The target was a NIPSNAP protein from Micromonosporaceae: MITCVVHYTIDPGQIEAFERFARAWMRLVRRHGGVHHGYFLPAEGASDRAEALFSFESLAAYERYRTRFGTDPEFLAADRIRDESGCVLRYERTFMRPLLPAD

The starting design was a 77-residue minibinder: SALEEFKASADRLADELSAGAPDEVKAAVRETKAEMPELLFLIAEGAGETLEDALEAVRIFVESIVENGGKVRPFRQ

A model of the two together, with the target as the first chain:
């Protein structure tokens, strides 16, 4: 299992659009074999930072998901939210080994 | 080394998958071969995944390049 961590720099004036973008991407991850752990939005501290965490069972599973980004209509629609609003100024994606709590 | 063996396997696989492709697509695949195999090896090692799984990720990525006429988002983005 592998976890993707996305560090966002966002436009605080576009937080509502960023929330729509985030909800769309959480659905897309789940529909394509991933587990989304959530988006984490500014509350106190830096107003322009957000985090997202999601996992796939393997690197191959992640790559199968990623290959749809440029061609799948649902992925393109999610990207339009970002592109039209300017809610994401930049992002950095890293991979981490998950150590998740037991139930 | 295990890294050099993985890179050689990834190179052979990428060449096989792009063999019948237009020169533009082959060039896109060649550009990817410069960084992607080492990154995938390091991620697989760090996550405790097999090199077979990492090689399958190489297959999926290169097949995507070929299917999209050399147009694909860079792996690191």
């Amino acid at each position: 299992m592998i976890t993707c961590v996305v560090h966002y720099t966002i436009d605080p004036g576009q937080i509502e659009a960023f929330e729509r973008f985030a909800r769309a991407w959480m659905r897309l991850v789940r529909r394509h074999g991933g587990v989304h752990h959530g988006y984490f939005l500014p509350a106190e501290g830096a107003s322009d930072r957000a985090e997202a965490l999601f996992s796939f069972e393997s690197l191959a599973a992640y790559e199968r998901y990623r290959t749809r980004f440029g061609t799948d209509p649902e992925f393109l629609a999610a990207d339009r939210i970002r592109d039209e609003s300017g809610c994401v100024l930049r992002y950095e994606r890293t991979f981490m080994r998950p150590l998740l709590p037991a139930d | 080394s295990a890294l050099e063996e993985f890179k050689a396997s990834a190179d052979r696989l990428a060449d096989e998958l792009s063999a019948g492709a237009p020169d533009e697509v082959k060039a896109a695949v060649r550009e990817t071969k410069a960084e992607m195999p080492e990154l995938l090896f390091l991620i697989a090692e760090g996550a405790g995944e097999t090199l077979e799984d990492a090689l399958e990720a190489v297959r999926i990525f290169v097949e995507s390049i070929v299917e999209n006429g050399g147009k694909v988002r860079p792996f690191r983005q």

The site centred on a helical stretch of the target running from Leu59 to Thr67. Binder helix 2 rested against target Leu59, Phe95 and Ile2, while binder helix 3 lay along target Leu59, Ala60, Glu63, Arg64, Arg66 and Thr67. The binder's C-terminal tail extended toward target Phe69, Asp79, Tyr91 and Arg93. All structures and effects on binding described here were computed predictions, not measurements.

The first candidate carried R73Y. In the binder's tail, Arg73 had touched target Phe69, made a backbone hydrogen bond with Arg66 and formed a salt bridge with Asp79, close to the like charge of Arg82. Placed in the starting design, which served as the baseline, R73Y left predicted binding about where it was and was not kept. The tyrosine retained the backbone bond and lay against target Gly70 and Thr71. Losing an attraction and a repulsion together may have evened out.

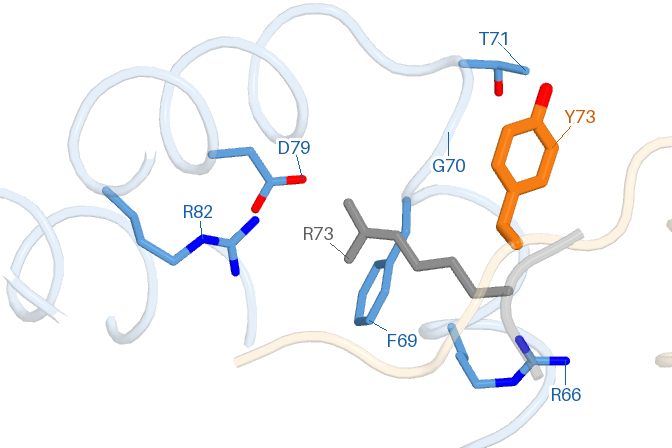
R73Y, with the old side chain in gray, the new one in orange, and target Arg66, Phe69, Gly70, Thr71, Asp79 and Arg82 in blue. These views use one predicted model apiece and draw its polar contacts as dashes; a bond that most other predictions lack is treated as absent in the text.

D53L changed an aspartate in binder helix 3 that only grazed target Ala60. The outcome was a predicted loss of binding. Leucine reached Ala60 no better, so the mutation probably gave up a polar group without burying enough hydrophobic surface in return.

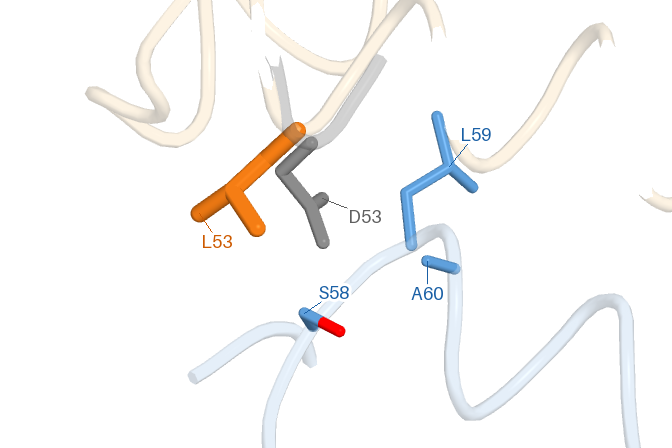
D53L beside target Ser58, Leu59 and Ala60.

A44Y put an aromatic ring in binder helix 2, where Ala44 had made faint contact with target Leu59. Predicted binding after this mutation was greatly reduced. The binder could no longer be placed on the target with confidence, which suggested that there was too little room for tyrosine beside Leu59.

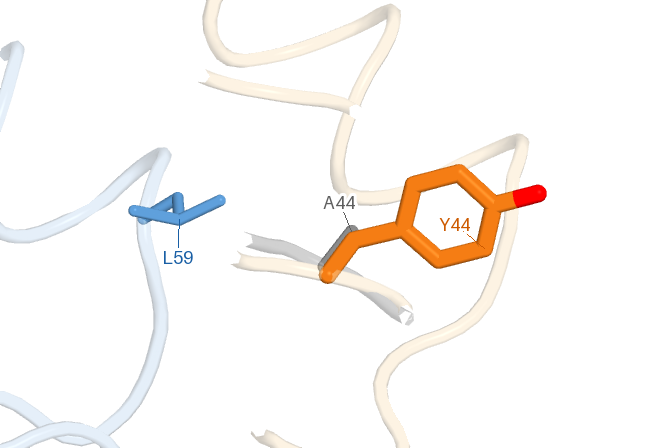
A44Y next to target Leu59.

E56W replaced a glutamate in binder helix 3 that rested on target Ala60. This variant was predicted to bind far less strongly than the baseline. Its position on the target was uncertain, so no contacts could be assigned to the tryptophan. A flexible glutamate can lie across a small residue while turning its charge toward water, and a rigid indole ring may have had no comparable way to fit.

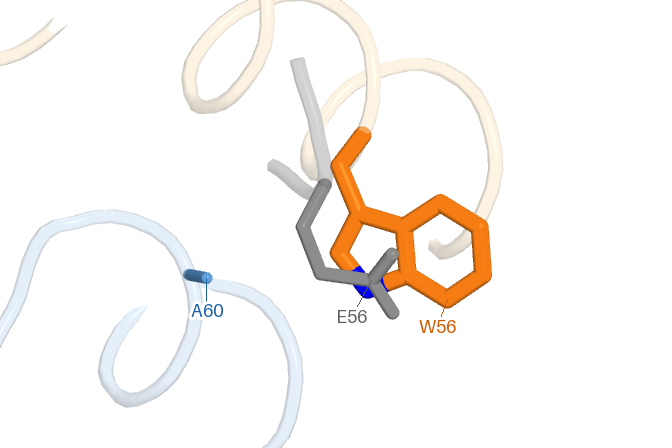
E56W with target Ala60.

A57M lengthened a side chain in binder helix 3 that sat directly against target Leu59. The binder carrying it fell far short of the baseline in computed binding. No reliable bound arrangement emerged. The alanine's methyl group likely filled the available space, and methionine would have held the helix away from the target.

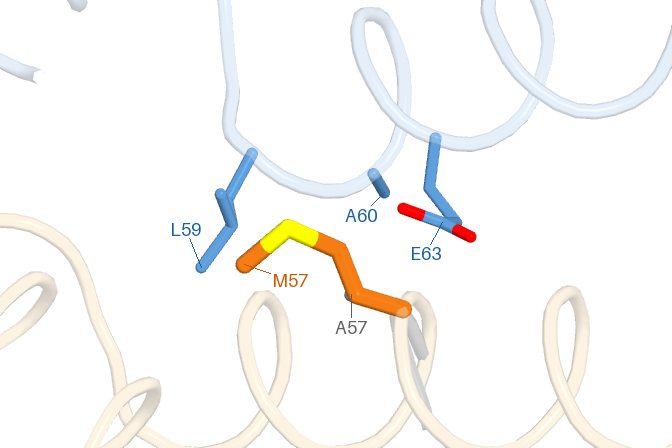
A57M laid onto the earlier design's pose, with target Leu59, Ala60 and Glu63.

A44L returned to the alanine in binder helix 2 that lightly brushed target Leu59, this time with an aliphatic replacement. Applied to the baseline, it was predicted to be detrimental to binding. The loss was smaller than with tyrosine, but the placement of the binder was again doubtful. Both results were consistent with a position that had room only for a small side chain.

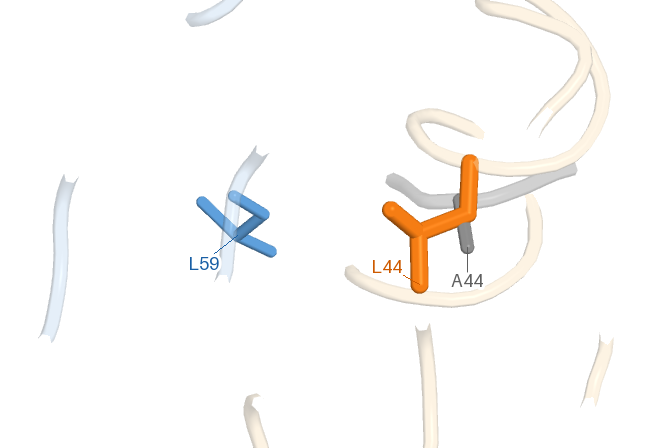
A44L next to target Leu59.

E49K reversed a charge in the loop between binder helices 2 and 3. Glu49 had lain against target Ser58 and hydrogen-bonded to the backbone of Leu59. Placed in the baseline, E49K shifted predicted binding favorably, and this candidate became the new baseline. The lysine reached target Met1 and hydrogen-bonded to the backbone of Glu57. Nearby, binder Asp53 settled against target Ser58 and Leu59 and gained a hydrogen bond to the backbone of Ala60. In the tail, binder Arg73 lost its backbone bond to target Arg66, and binder Phe75 moved off target Glu63 and Phe95.

A positive charge probably suited the surroundings of target Glu57 better than a negative one. The change may also have let binder Asp53 approach the start of the target helix, where exposed backbone NH groups are natural partners for a carboxylate.

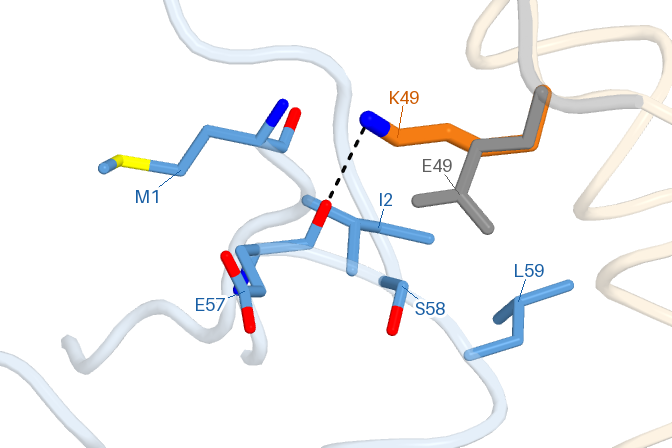
E49K among target Met1, Ile2, Glu57, Ser58 and Leu59.

I43K introduced a charge into binder helix 2, where Ile43 had nestled against target Leu59 and Phe95. The outcome was a large loss of predicted binding. The variant had no dependable placement on the target. Those two target side chains formed a hydrophobic patch, and a lysine covering it would presumably have had to shed water without finding an opposite charge.

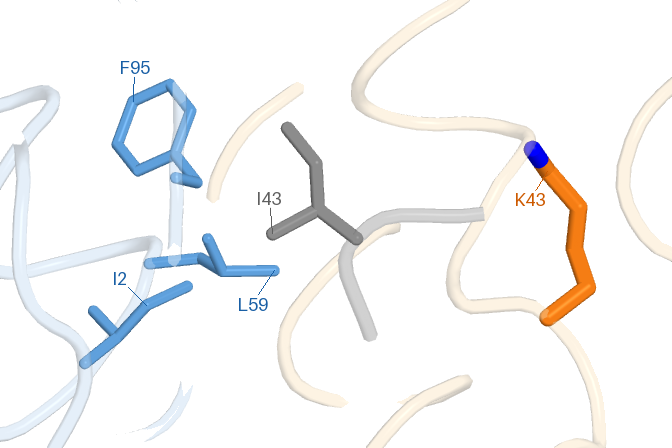
I43K laid onto the earlier design's pose, with target Ile2, Leu59 and Phe95.

M36Q altered a methionine earlier in binder helix 2 that had no consistent contact with the target. Modelled binding after this mutation was reduced. The glutamine only skimmed target Glu63, and the contacts did not explain the loss.

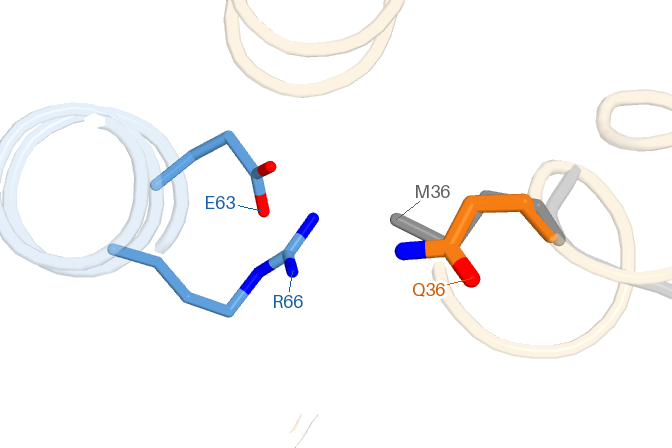
M36Q near target Glu63 and Arg66.

F75D exchanged an aromatic residue in the binder's tail for an acidic one. In the baseline, Phe75 made only glancing contact with target Arg66 and Arg93. The variant was predicted to bind more strongly, so F75D joined E49K in the baseline. Asp75 formed salt bridges with both arginines and a backbone hydrogen bond with target Tyr91. Binder Arg73 also gained a salt bridge with target Glu63 and came to rest against Arg66 despite their like charges, while binder Phe61 lost its contact with Arg66. The likely explanation was charge complementarity: a poorly packed ring had given way to a carboxylate facing a basic patch.

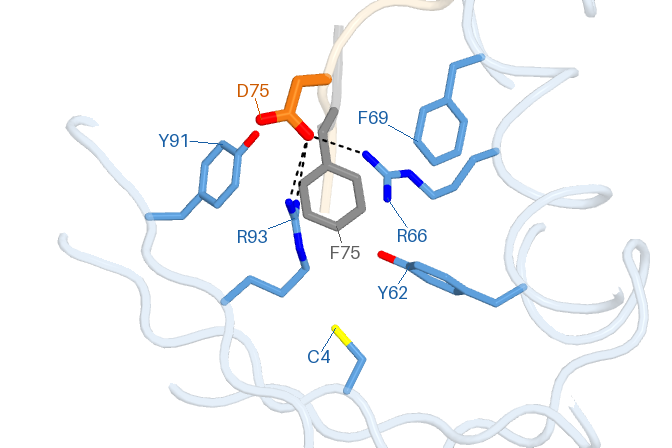
F75D with target Cys4, Tyr62, Arg66, Phe69, Tyr91 and Arg93.

R73P revisited binder Arg73, which now paired with target Glu63 and lay along Thr67 and the similarly charged Arg66. The binder carrying it roughly matched the baseline in predicted binding, and arginine was retained. Proline kept the contact with target Thr67, and both it and binder Pro74 made backbone hydrogen bonds with target Arg66. Farther along the tail, binder Arg76 let go of target Phe69 and Arg93, and binder Gln77 left target Val6. Gains at one end of the tail appeared to offset losses at the other.

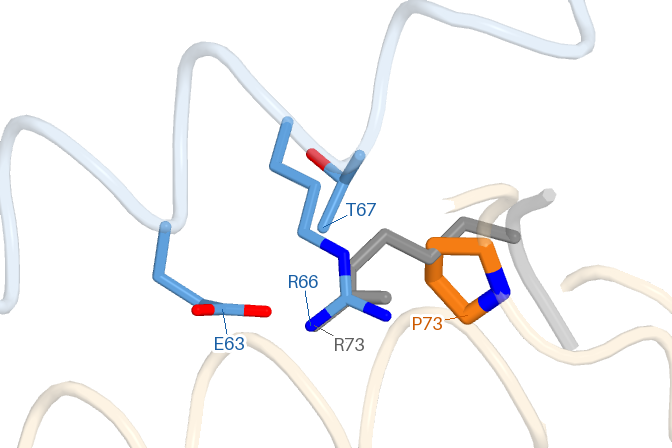
R73P beside target Glu63, Arg66 and Thr67.

L39E placed an acid in binder helix 2, at a leucine that had made no lasting contact with the target. This mutation was predicted to be beneficial for binding, and the baseline became L39E+E49K+F75D. Glu39 came only to the fringe of target Arg66 and Arg93. Binder Asp75 gained a hydrogen bond to target Tyr91 while losing its salt bridge with Arg66, and binder Arg76 moved against target Asp79. Because electrostatic attraction does not require close packing, a second negative charge near the basic patch could have helped even from this distance.

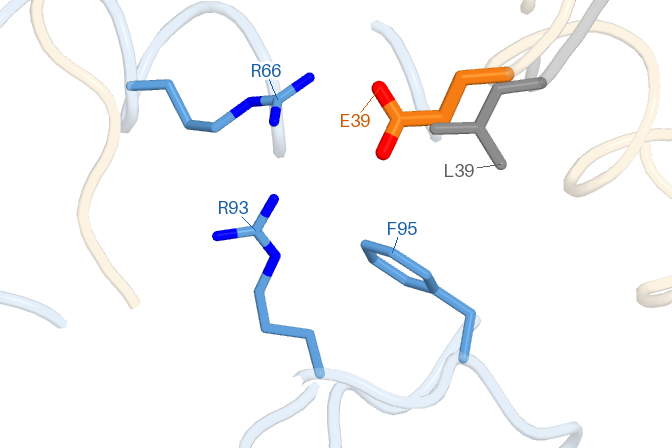
L39E near target Arg66, Arg93 and Phe95.

F61R changed a phenylalanine in binder helix 3 that leaned on target Glu63. Placed in the baseline, it shifted computed binding unfavorably. The arginine kept that contact and added a salt bridge to Glu63, but it also approached the positive charge of target Arg66. Binder Arg73 lost its own bridge to Glu63, and the tail lost contacts with target Phe69 and Tyr91. Although some contacts formed elsewhere, including a bridge from binder Glu39 to target Arg93, the new arginine seemed mainly to displace an existing ion pair while adding repulsion.

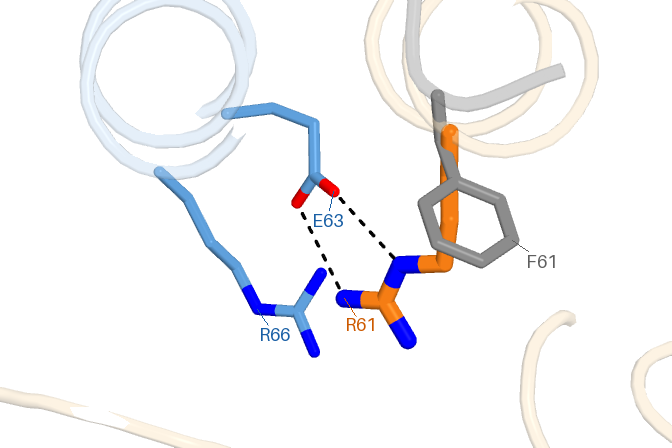
F61R with target Glu63 and Arg66.

P74I replaced the proline in the binder's tail, which had fitted against Phe69 and Gly70 in a target loop. The outcome was a large predicted loss of binding. Isoleucine made only marginal contact with Phe69. Its neighbors suffered too: binder Arg73, Asp75 and Arg76 lost polar links to target Glu63, Tyr91 and Arg93, respectively. Proline restricts the backbone, and it may have held this whole stretch in a shape that suited the target.

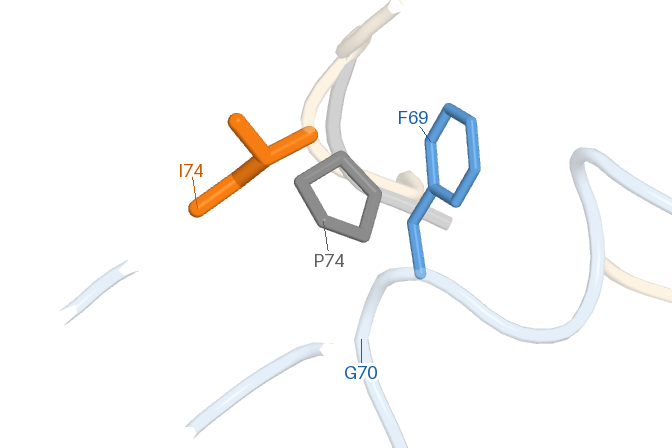
P74I beside target Phe69 and Gly70.

R73F put a phenyl ring in place of binder Arg73, which still bridged to target Glu63 and touched Arg66 and Thr67. Predicted binding after this mutation was reduced. Like the earlier tyrosine, phenylalanine made a backbone hydrogen bond with target Arg66 and lay on Gly70 and Thr71. Despite a few new tail contacts, binder Pro74 came away from target Phe69 and Gly70, and binder Asp75 lost its hydrogen bond to target Tyr91.

Since proline had been tolerated at position 73, the missing charge alone was an unlikely cause, and the ring may instead have competed with Pro74 for the target loop. Tyrosine had been neutral in a different baseline, before the tail took up this arrangement.

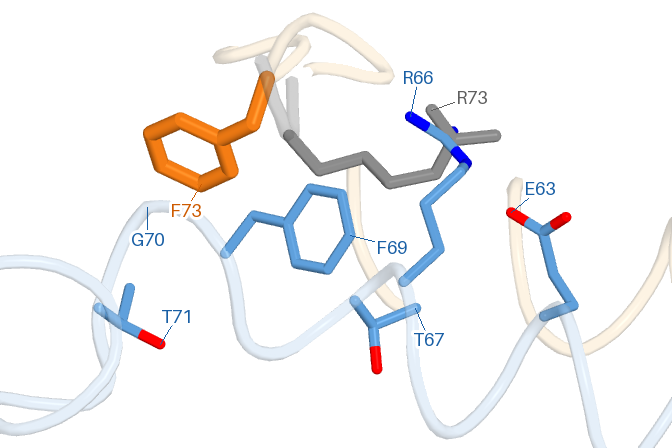
R73F among target Glu63, Arg66, Thr67, Phe69, Gly70 and Thr71.

D75T substituted a neutral polar residue for binder Asp75, which held a salt bridge with target Arg93 and a hydrogen bond with Tyr91. The variant was expected to bind far less strongly than the baseline. Threonine made neither interaction and merely brushed target Arg66. Binder Pro74 and Arg76 both left target Phe69, and binder Arg73 no longer rested on target Arg66. With aspartate now favored over both phenylalanine and threonine, the carboxylate appeared to anchor the tail.

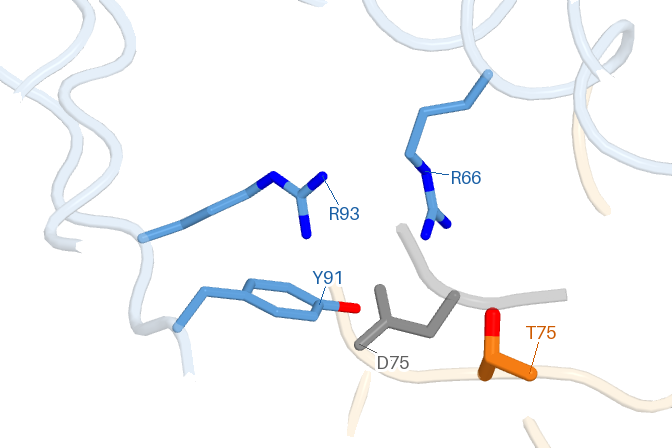
D75T with target Arg66, Tyr91 and Arg93.

P74A put a small side chain at binder Pro74, whose ring lay against target Phe69 and Gly70. The binder carrying it underperformed the baseline by a wide margin in predicted binding. Alanine scarcely reached Phe69, and binder Asp75 again lost its hydrogen bond to target Tyr91. Small and bulky replacements had both fared badly, pointing to proline's shape and rigidity more than its size.

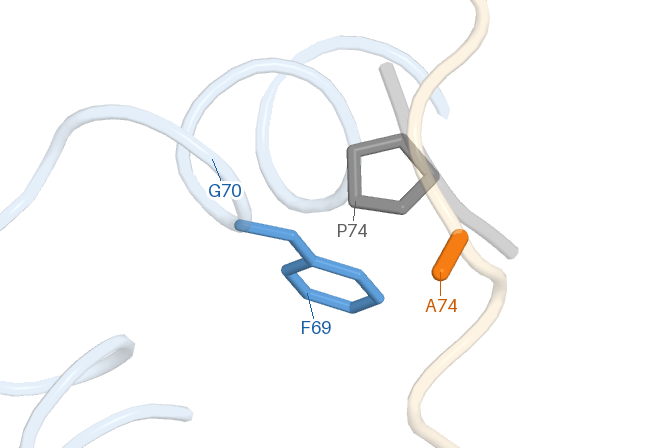
P74A beside target Phe69 and Gly70.

I43V shortened binder Ile43 by one carbon at its contact with target Leu59 and Phe95. Applied to the baseline, it was predicted to be detrimental to binding and was not kept. Valine still touched both residues. Elsewhere, binder Glu39 gained a salt bridge with target Arg93, while binder Arg76 lost its backbone bond to that residue and moved against target Arg82. Valine probably filled the hydrophobic patch less completely, a milder defect than placing lysine there.

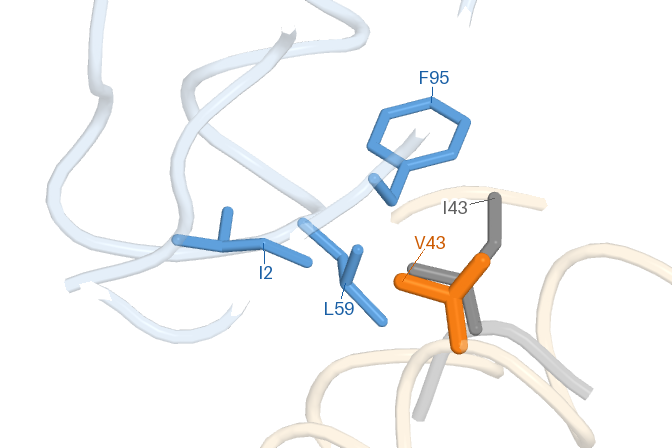
I43V with target Ile2, Leu59 and Phe95.

The best design overall carried L39E+E49K+F75D. It was predicted to bind far better than the starting design, and its interface was modelled with confidence.

Its sequence was: SALEEFKASADRLADELSAGAPDEVKAAVRETKAEMPEELFLIAEGAGKTLEDALEAVRIFVESIVENGGKVRPDRQ

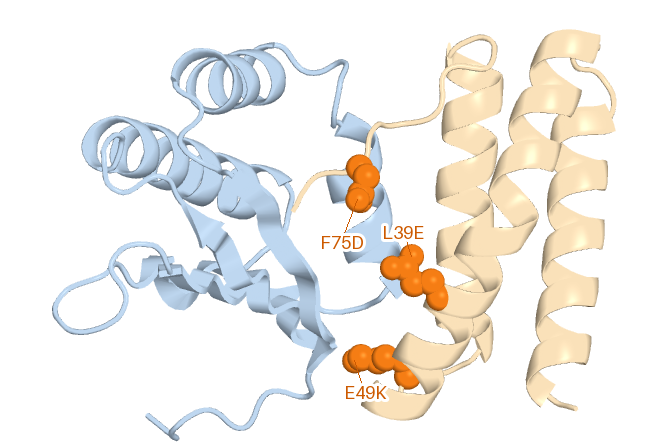
The whole final complex, with the target in pale blue, the binder in pale orange, and the side chains of L39E+E49K+F75D as orange spheres.

The predictions favored a binder that fitted closely around target Leu59. Binder position 43 did best with isoleucine covering target Leu59 and Phe95, while positions 44 and 57 did best as alanine. Along helix 3, glutamate was preferred to tryptophan at 56 and phenylalanine to arginine at 61. In helix 2, methionine was preferred to glutamine at 36, and it touched target Glu63 in the final complex. Binder Ala47, Ile60 and Ser64 also lined the interface but were never varied.

Around that centre, the predictions favored polar groups matched to their surroundings: lysine at binder position 49 near target Glu57, aspartate at 53 by the backbone at the start of the target helix, and acids at 39 and 75 facing the patch around target Arg66 and Arg93. The tail depended most clearly on Pro74 and Asp75, whereas position 73 accepted arginine or proline about equally. The changes to avoid were added bulk at 44, 56 or 57, a charged or shorter side chain at 43, leucine at 53, a positive charge at 61, phenylalanine at 73, and removal of the tail's proline or carboxylate.